# Mutating a nanobody against a Chloroflexus forkhead-associated protein

The target was a forkhead-associated protein from Chloroflexus, possibly a single domain of it: MSRELTLIGVSGSRTGQQIVVNRRSMVIGSARQCDIVLHDRQVLERHAEIVQALERWFVAPLDGSALVALNGQRISSRQRLQNGDLLSIGSATFKVADR

The starting binder was a nanobody (VHH): EVQLVESGGGLVQPGGSLRLSCAASGRTSSIDMMAWYRQAPGKGRELVAGISNSGSPFYADSVKGRFTISRDNAKNTLYLQMNSLRPEDTAVYYCVALLSTPLGGPGSGSLETDYWGQGTLVTVSS

Folding the sequences together gives this model.
């Protein structure tokens, strides 16, 4: 079971940066209390959560209005993250690396 | 607060098929995901297949193409159709349910709790 997931910034404020997801649950949003703080456009205070469950990584929006997309398709429920996926959080996009 | 009861295990020859069932009761509306795990004698537990409440399945590589997980929401029942069984599939199979409860507040994640059934034995032997 992978203990880490990496988000590689492709567009937005984190372009060229790597974010290591190394906890069972990490919250993404614009609020300073989030584990991953993003101020990109359309990012809500409490936007999305990345969780490790059932030996797999998942992402889910935390609000019905939260824009979260996987490979260009907006999601409304928890979806599996896989190596090579493009994850968009509001206007920011990341490439998922599962090492 | 969630009870899981597996059934459908038994003795089957290599190449055979079995269908496992898991009846869920209690606070089933809070279930986020369900899965099958298995434990062979002397080995640790391993994931076999999982399914989200949206119905999206995923599988361990060792069973992909042979096993199919499904869920009947009207009956609160999880299934595992096991085809082309091999001796290495011999194990106790466990049903697992994950409940996810938002904690609220900015920066707060979710509380996840797992419930396990008692298991059902599958033996694949000639």

Nothing was measured at the bench; all structures and effects on binding were computed. Numbering runs sequentially along each chain, without an antibody scheme.

The site mixed hydrophobic and charged residues. Target Leu54 and Phe58 met side chains from the nanobody's binding loops, the CDRs, while target Arg24 and Arg78 paired with acidic ones. Both chains have a Phe58, so each is labelled. Every round mutated the working design, meaning the best variant so far.

## CDR1 and CDR3 around target Arg78

Round 1 combined p.Met33Ile + p.Leu99Ala. Binder Met33 had rested against target Leu54, Phe58 and Arg78, while binder Leu99 had no lasting contact. Predicted affinity decreased sharply. The variant could not be placed reliably on the target, and neither mutation could be blamed alone.

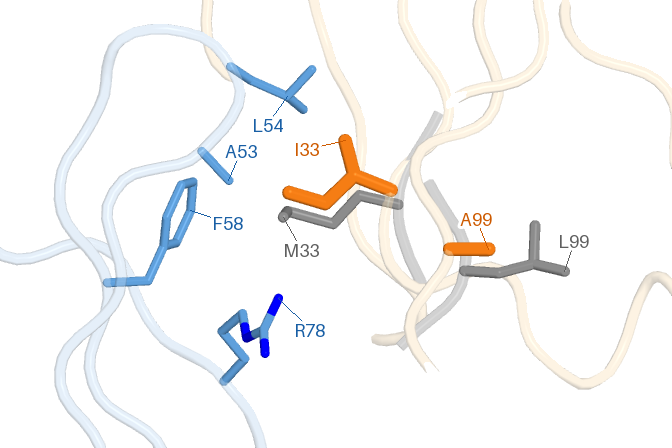
The p.Met33Ile + p.Leu99Ala variant is overlaid on the earlier pose, with old side chains gray, new ones orange, and target Ala53, Leu54, Phe58 and Arg78 blue. Each close-up shows one of several predicted models, with close polar atoms joined by dashes; the description keeps to bonds found in a majority of the models.

In round 2, p.Glu112Val replaced a CDR3 residue that formed salt bridges with target Arg24 and Arg78. The variant came out ahead in the prediction and became the working design. The valine held no steady contact, but CDR3 traded backbone hydrogen bonds to target Arg46 and Glu49 for one to Arg78, and gained packing against target Val51 and Leu62. That rearrangement may have outweighed the lost salt bridges.

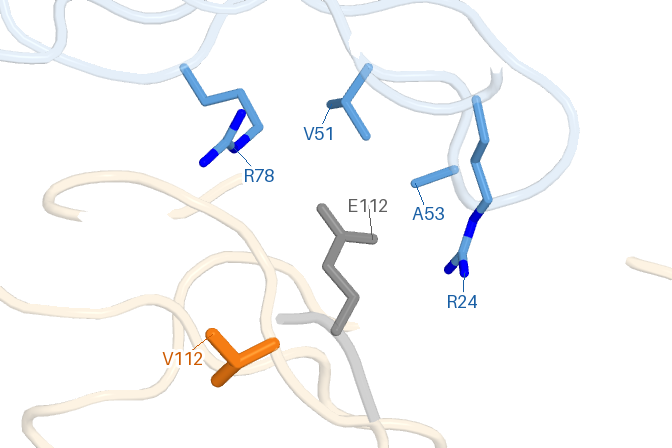
Mutation p.Glu112Val is shown with target Arg24, Val51, Ala53 and Arg78.

Round 3, p.Asp32Glu, lengthened the CDR1 acid paired with target Arg78. This was expected to be a much weaker binder. The salt bridge survived and CDR3 gained hydrogen bonds, but binder Met33 and Gly109 lost their contacts with that arginine. The extra methylene probably disturbed the fit around it.

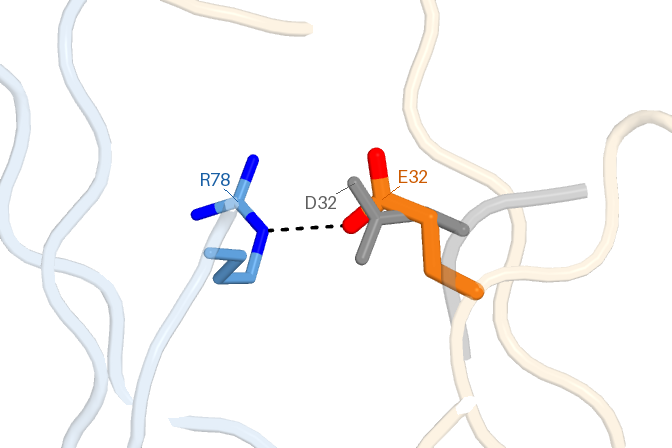
Mutation p.Asp32Glu is shown beside target Arg78.

## The hydrophobic patch and its surroundings

Round 4 introduced p.Ser52Leu in CDR2, where serine had only grazed target Arg78. Predicted affinity increased, and the mutation was carried forward. Leucine lay against target Phe58 and Gln79, probably covering surface that serine was too small to reach.

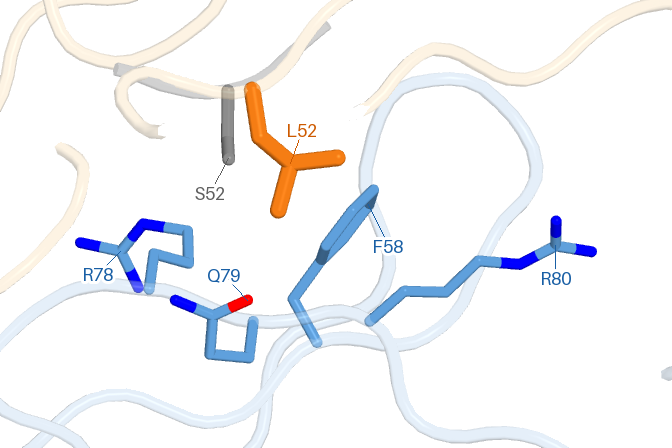
Mutation p.Ser52Leu appears with target Phe58, Arg78, Gln79 and Arg80.

In round 5, p.Ser108Ala altered a CDR3 residue that brushed target Pro61 and Ser76. The prediction hardly moved, so serine stayed. Alanine hydrogen-bonded to target Arg46 through its backbone, an interaction that needs no particular side chain.

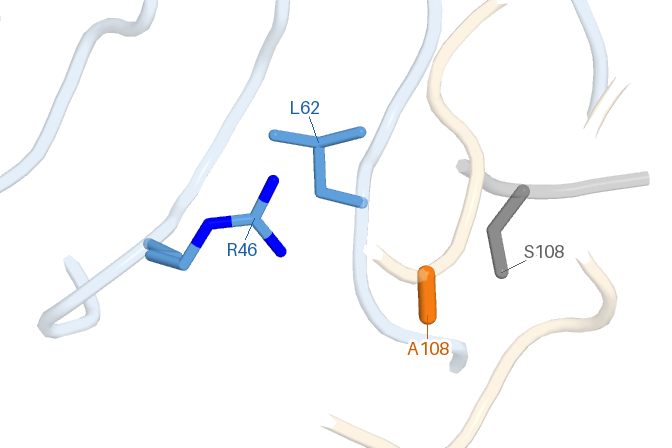
Mutation p.Ser108Ala appears near target Arg46 and Leu62, with the old binder overlaid on the new pose.

Round 6 tested p.Met33Tyr, at the methionine lying against target Leu54, Phe58 and Arg78. It came out behind in the prediction. Tyrosine kept those partners, reached target Ala53 and hydrogen-bonded to Arg78, so the contacts did not explain the loss. Flexible methionine may fit this space more easily than a rigid ring.

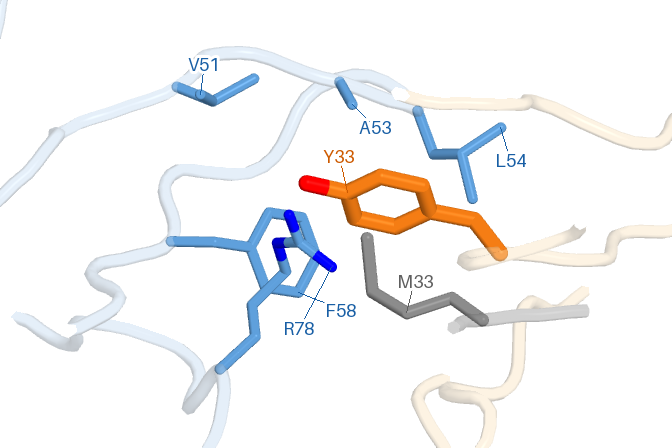
Mutation p.Met33Tyr is drawn among target Val51, Ala53, Leu54, Phe58 and Arg78.

Round 7 paired p.Asp32Glu + p.Tyr59Trp. The aspartate had both packed and formed a salt bridge with target Arg78, and the CDR2 tyrosine's backbone had bonded to target Arg56. A large decrease in predicted affinity followed. Both polar links persisted, but binder Leu47 lost target Leu54 and Glu55. Given round 3, the glutamate was the likelier cause.

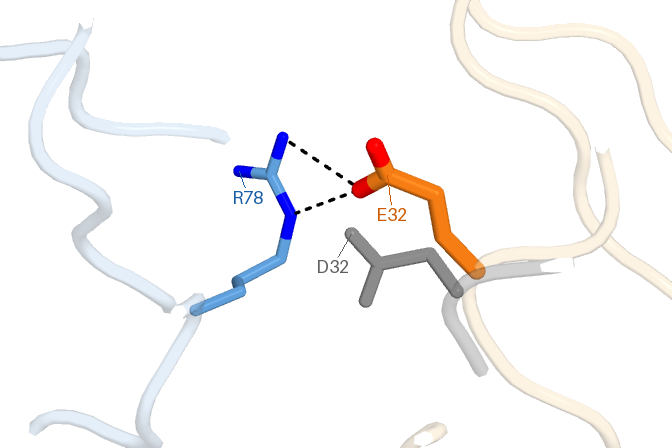
The p.Asp32Glu mutation of this pair is shown with target Arg78.

In round 8, p.Gly104Lys changed a CDR3 position with no persistent target contact. Predicted affinity was about the same, and glycine was retained. Lysine found no partner either, suggesting that it faced solvent.

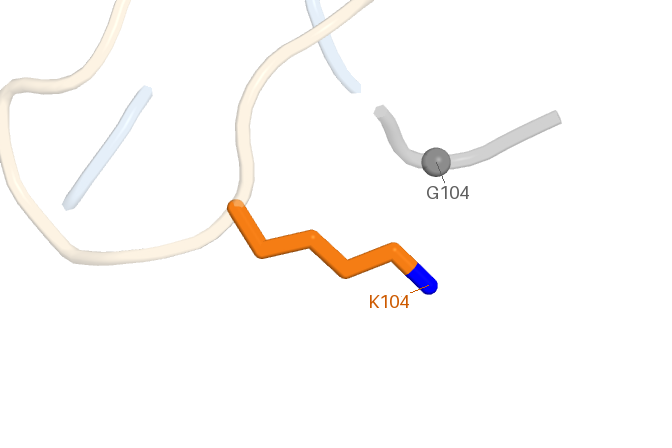
Mutation p.Gly104Lys is shown with the old binder overlaid on the new pose and no target residue close enough to draw.

Round 9, p.Phe58Tyr, added a hydroxyl to the CDR2 ring that sat against target Leu54, Arg56 and Phe58. The variant came out far behind in the prediction. Tyrosine hydrogen-bonded to the backbone of target Leu54 but no longer packed against that residue. The bond probably could not repay the lost packing and the cost of stripping water from the hydroxyl.

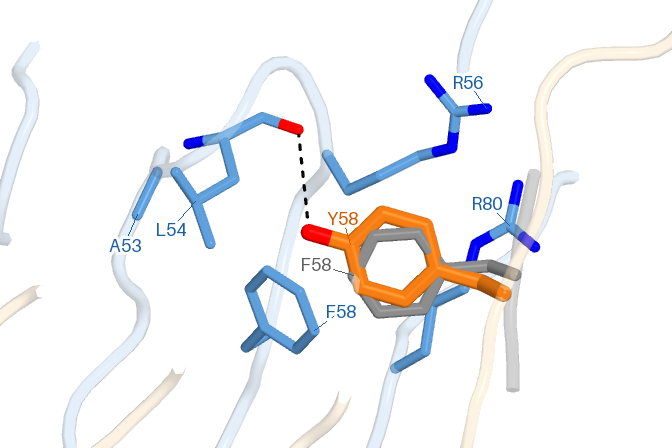
Mutation p.Phe58Tyr appears with target Leu54, Arg56 and Phe58.

Round 10 made p.Gly107Tyr, where CDR3 skimmed target Ser77 and Arg78. It came out level in the prediction and was set aside. Tyrosine hydrogen-bonded to target Glu45 and met Arg46 through packing and a backbone bond, showing that added contacts need not raise predicted affinity.

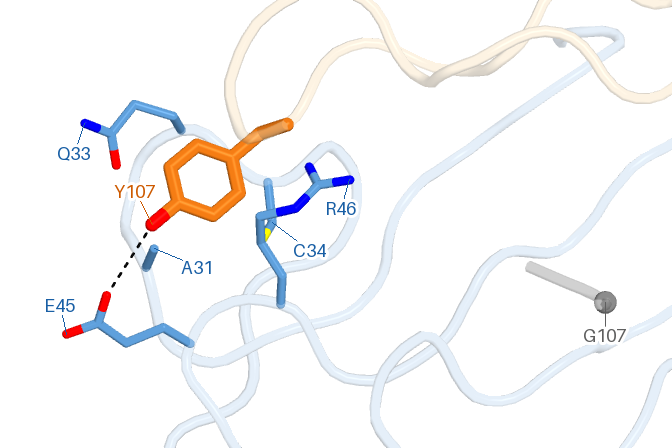
Mutation p.Gly107Tyr appears near target Glu45 and Arg46, with the old binder overlaid on the new pose.

In round 11, p.Leu98Asp replaced a CDR3 leucine resting on target Leu54. Predicted affinity decreased steeply. Aspartate still touched that residue, but binder Tyr37 and Leu47 no longer did. Holding a charge against a hydrophobic side chain was probably costly.

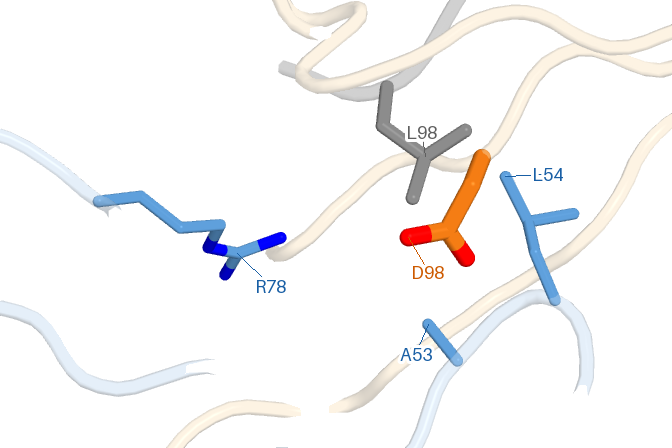
Mutation p.Leu98Asp is drawn with target Ala53, Leu54 and Arg78.

Round 12, p.Asp32Lys, reversed the charge paired with target Arg78. The result was expected to be a far weaker binder. Lysine made no stable contact, presumably because the arginine repelled it. Together with the glutamate variants, this suggested that both charge and length mattered here.

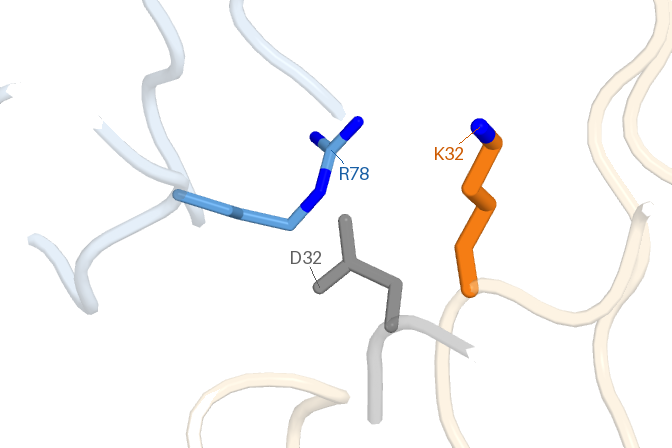
Mutation p.Asp32Lys is shown with target Arg78.

## CDR3 near target Val51 and CDR2 near target Phe58

Round 13 combined p.Leu98Val + p.Ser100Leu. The leucine had leaned on target Leu54, and the serine had scarcely reached target Arg78. Predicted affinity increased, and both mutations entered the working design. The pose shifted, putting binder Val98 against target Ala53 and Leu54 and binder Leu100 against target Val51, while binder Leu47 and Tyr59 lost contacts. Broader hydrophobic coverage was a plausible cause, though neither mutation was tested alone.

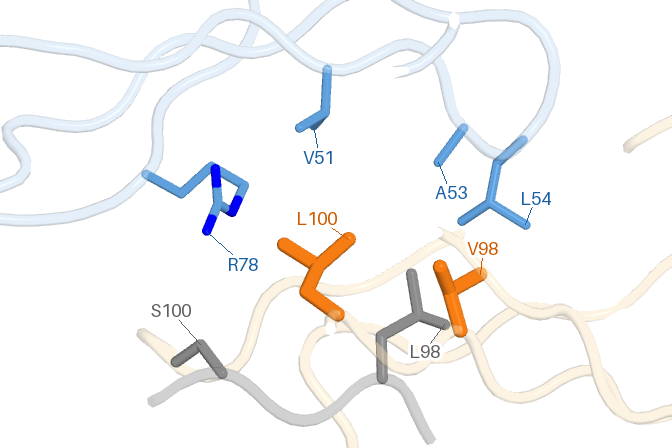
Mutations p.Leu98Val + p.Ser100Leu appear with target Val51, Ala53, Leu54 and Arg78.

Round 14 tested p.Leu100Arg + p.Val112Asp. The leucine had covered target Val51, and the valine by now met target Arg24 through packing and a backbone hydrogen bond. The pair came out far behind in the prediction. No reliable pose emerged; putting charges at these hydrophobic contacts may have disrupted the fit.

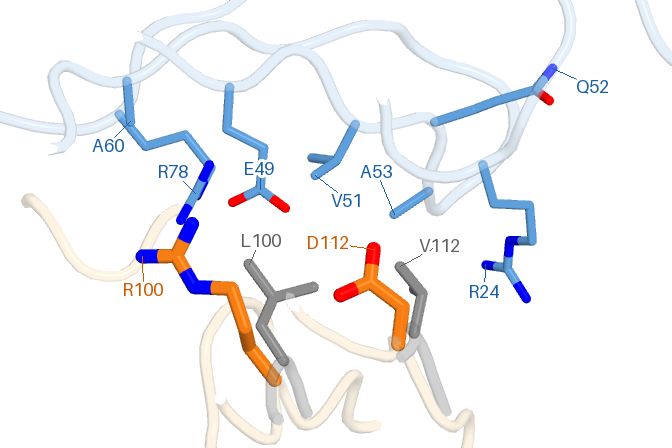
The p.Leu100Arg + p.Val112Asp variant is overlaid on the earlier pose near target Arg24, Glu49, Val51 and Arg78.

In round 15 came p.Leu52Lys + p.Gly107Ala. The leucine had lain against target Phe58 and Arg78, while the glycine lightly touched target Val27, Gln33, Cys34, Asp35 and Arg46. Predicted affinity decreased. Lysine kept target Phe58 and hydrogen-bonded to Gln79, and alanine packed against target Gln33 and Cys34. A positive charge near the target's arginines may have hurt, but the two effects could not be separated.

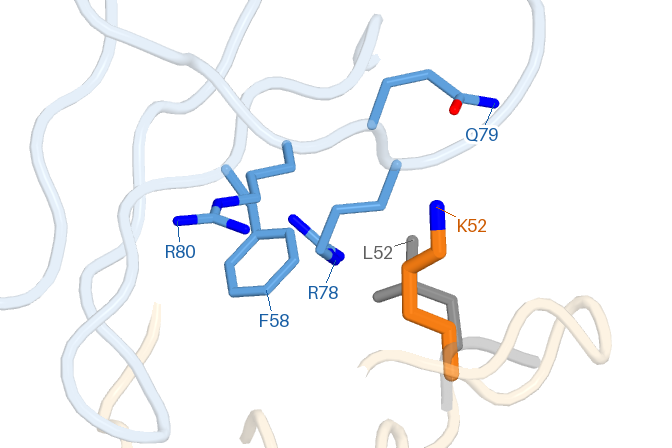
The p.Leu52Lys mutation is drawn with target Phe58, Arg78, Gln79 and Arg80.

Round 16, p.Leu52Pro, replaced the same leucine against target Phe58 and Arg78. Predicted affinity was essentially unchanged, and leucine stayed. Proline had no lasting contact, but binder Ser54 gained hydrogen bonds to target Ser77 and the Arg78 backbone, which perhaps compensated.

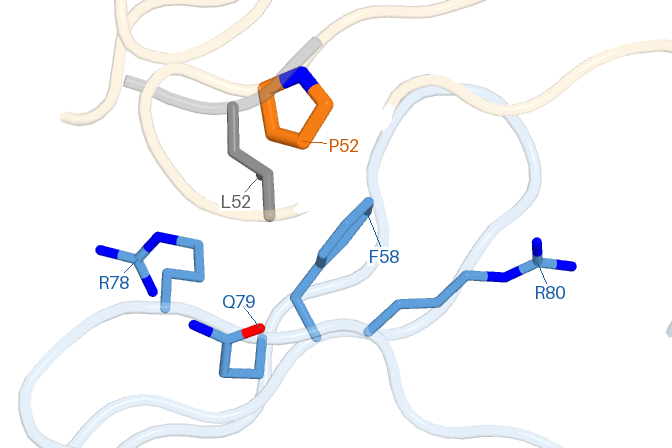
Mutation p.Leu52Pro is shown with target Phe58, Arg78, Gln79 and Arg80.

Round 17 applied p.Leu100Gln + p.Val112Asp to the residues touching target Val51 and Arg24, respectively. This variant was expected to be a weaker binder. Glutamine only grazed target Arg78, and aspartate found no steady partner despite the nearby target Arg24. Lost packing was a likely cause, although each mutation's share remained unknown.

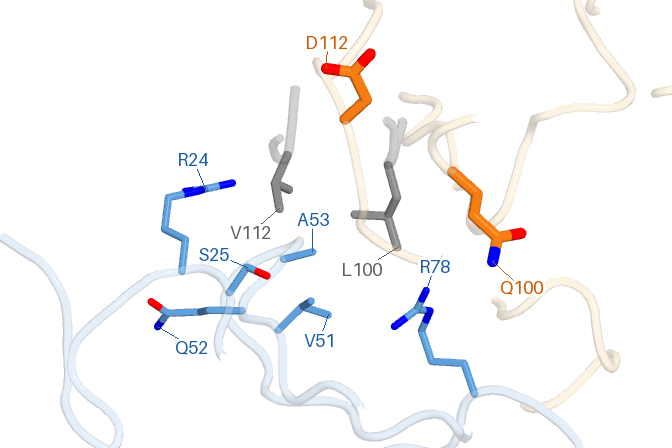
Mutations p.Leu100Gln + p.Val112Asp appear with target Arg24, Ser25, Val51 and Arg78.

In round 18, p.Ser54Lys changed a CDR2 residue in faint contact with target Ser77 and Arg78. The prediction was roughly a tie, so the mutation was dropped. Lysine lay against target Ser77, apparently too peripheral a contact to matter.

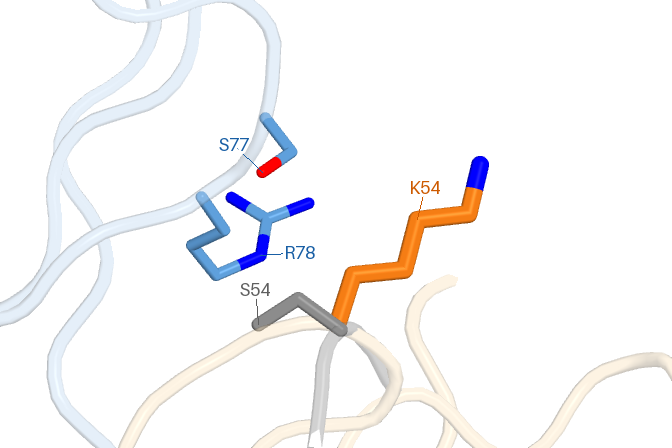
Mutation p.Ser54Lys is drawn beside target Ser77 and Arg78.

Round 19, p.Phe58Arg, replaced the binder ring resting on target Leu54, Arg56 and Phe58. It came out behind in the prediction. Arginine left those partners and lay against target Arg80, probably adding charge repulsion to the loss of packing.

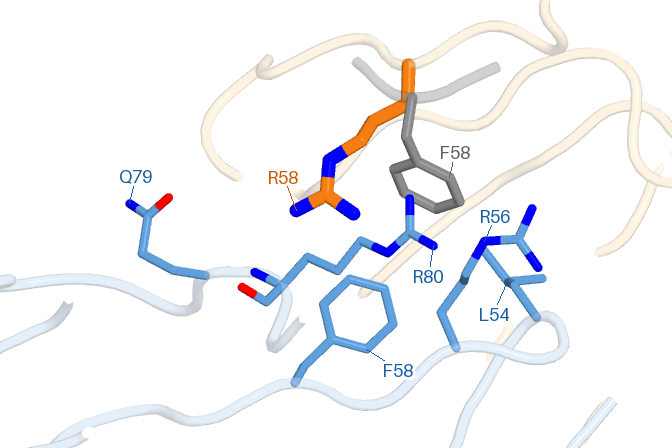
Mutation p.Phe58Arg appears with target Leu54, Arg56, Phe58 and Arg80.

## The whole interface

The best design overall came from round 13 and carried p.Ser52Leu + p.Leu98Val + p.Ser100Leu + p.Glu112Val. It was expected to be a much stronger binder than the start, and its interface was modelled with confidence.

Its sequence was: EVQLVESGGGLVQPGGSLRLSCAASGRTSSIDMMAWYRQAPGKGRELVAGILNSGSPFYADSVKGRFTISRDNAKNTLYLQMNSLRPEDTAVYYCVAVLLTPLGGPGSGSLVTDYWGQGTLVTVSS

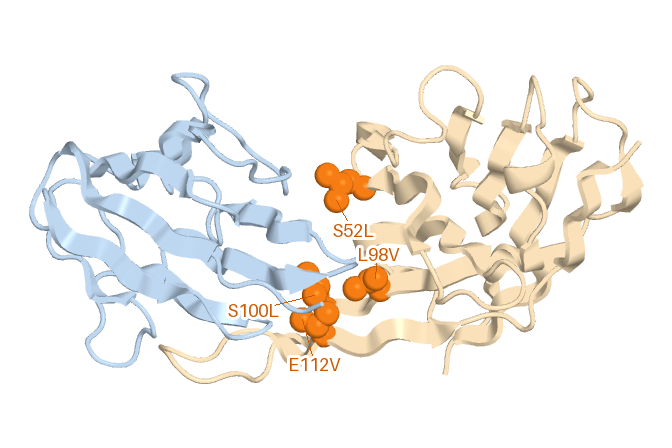
The final complex is shown with the target pale blue, the binder pale orange and the side chains that differ from the start as orange spheres.

The predictions favored hydrophobic cover for target Val51, Ala53, Leu54 and Phe58. The binder supplied it with flexible Met33, the unsubstituted ring of its own Phe58, and aliphatic Val98 and Leu100. Leucine suited binder position 52, although proline did about as well.

Among charged contacts, they favored short, acidic binder Asp32 opposite target Arg78. Nearby arginines did not always call for an acid, since valine was preferred at binder position 112. CDR3 also held target Arg24, Ser25, Arg46 and Glu49 through its backbone, while single mutations at binder positions 54, 104, 107 and 108 made little difference.

On the binder, the predictions argued against lengthening or reversing the charge of Asp32, putting tyrosine at position 33, adding a hydroxyl or positive charge at position 58, and placing an acid at position 98 against the target's hydrophobic patch.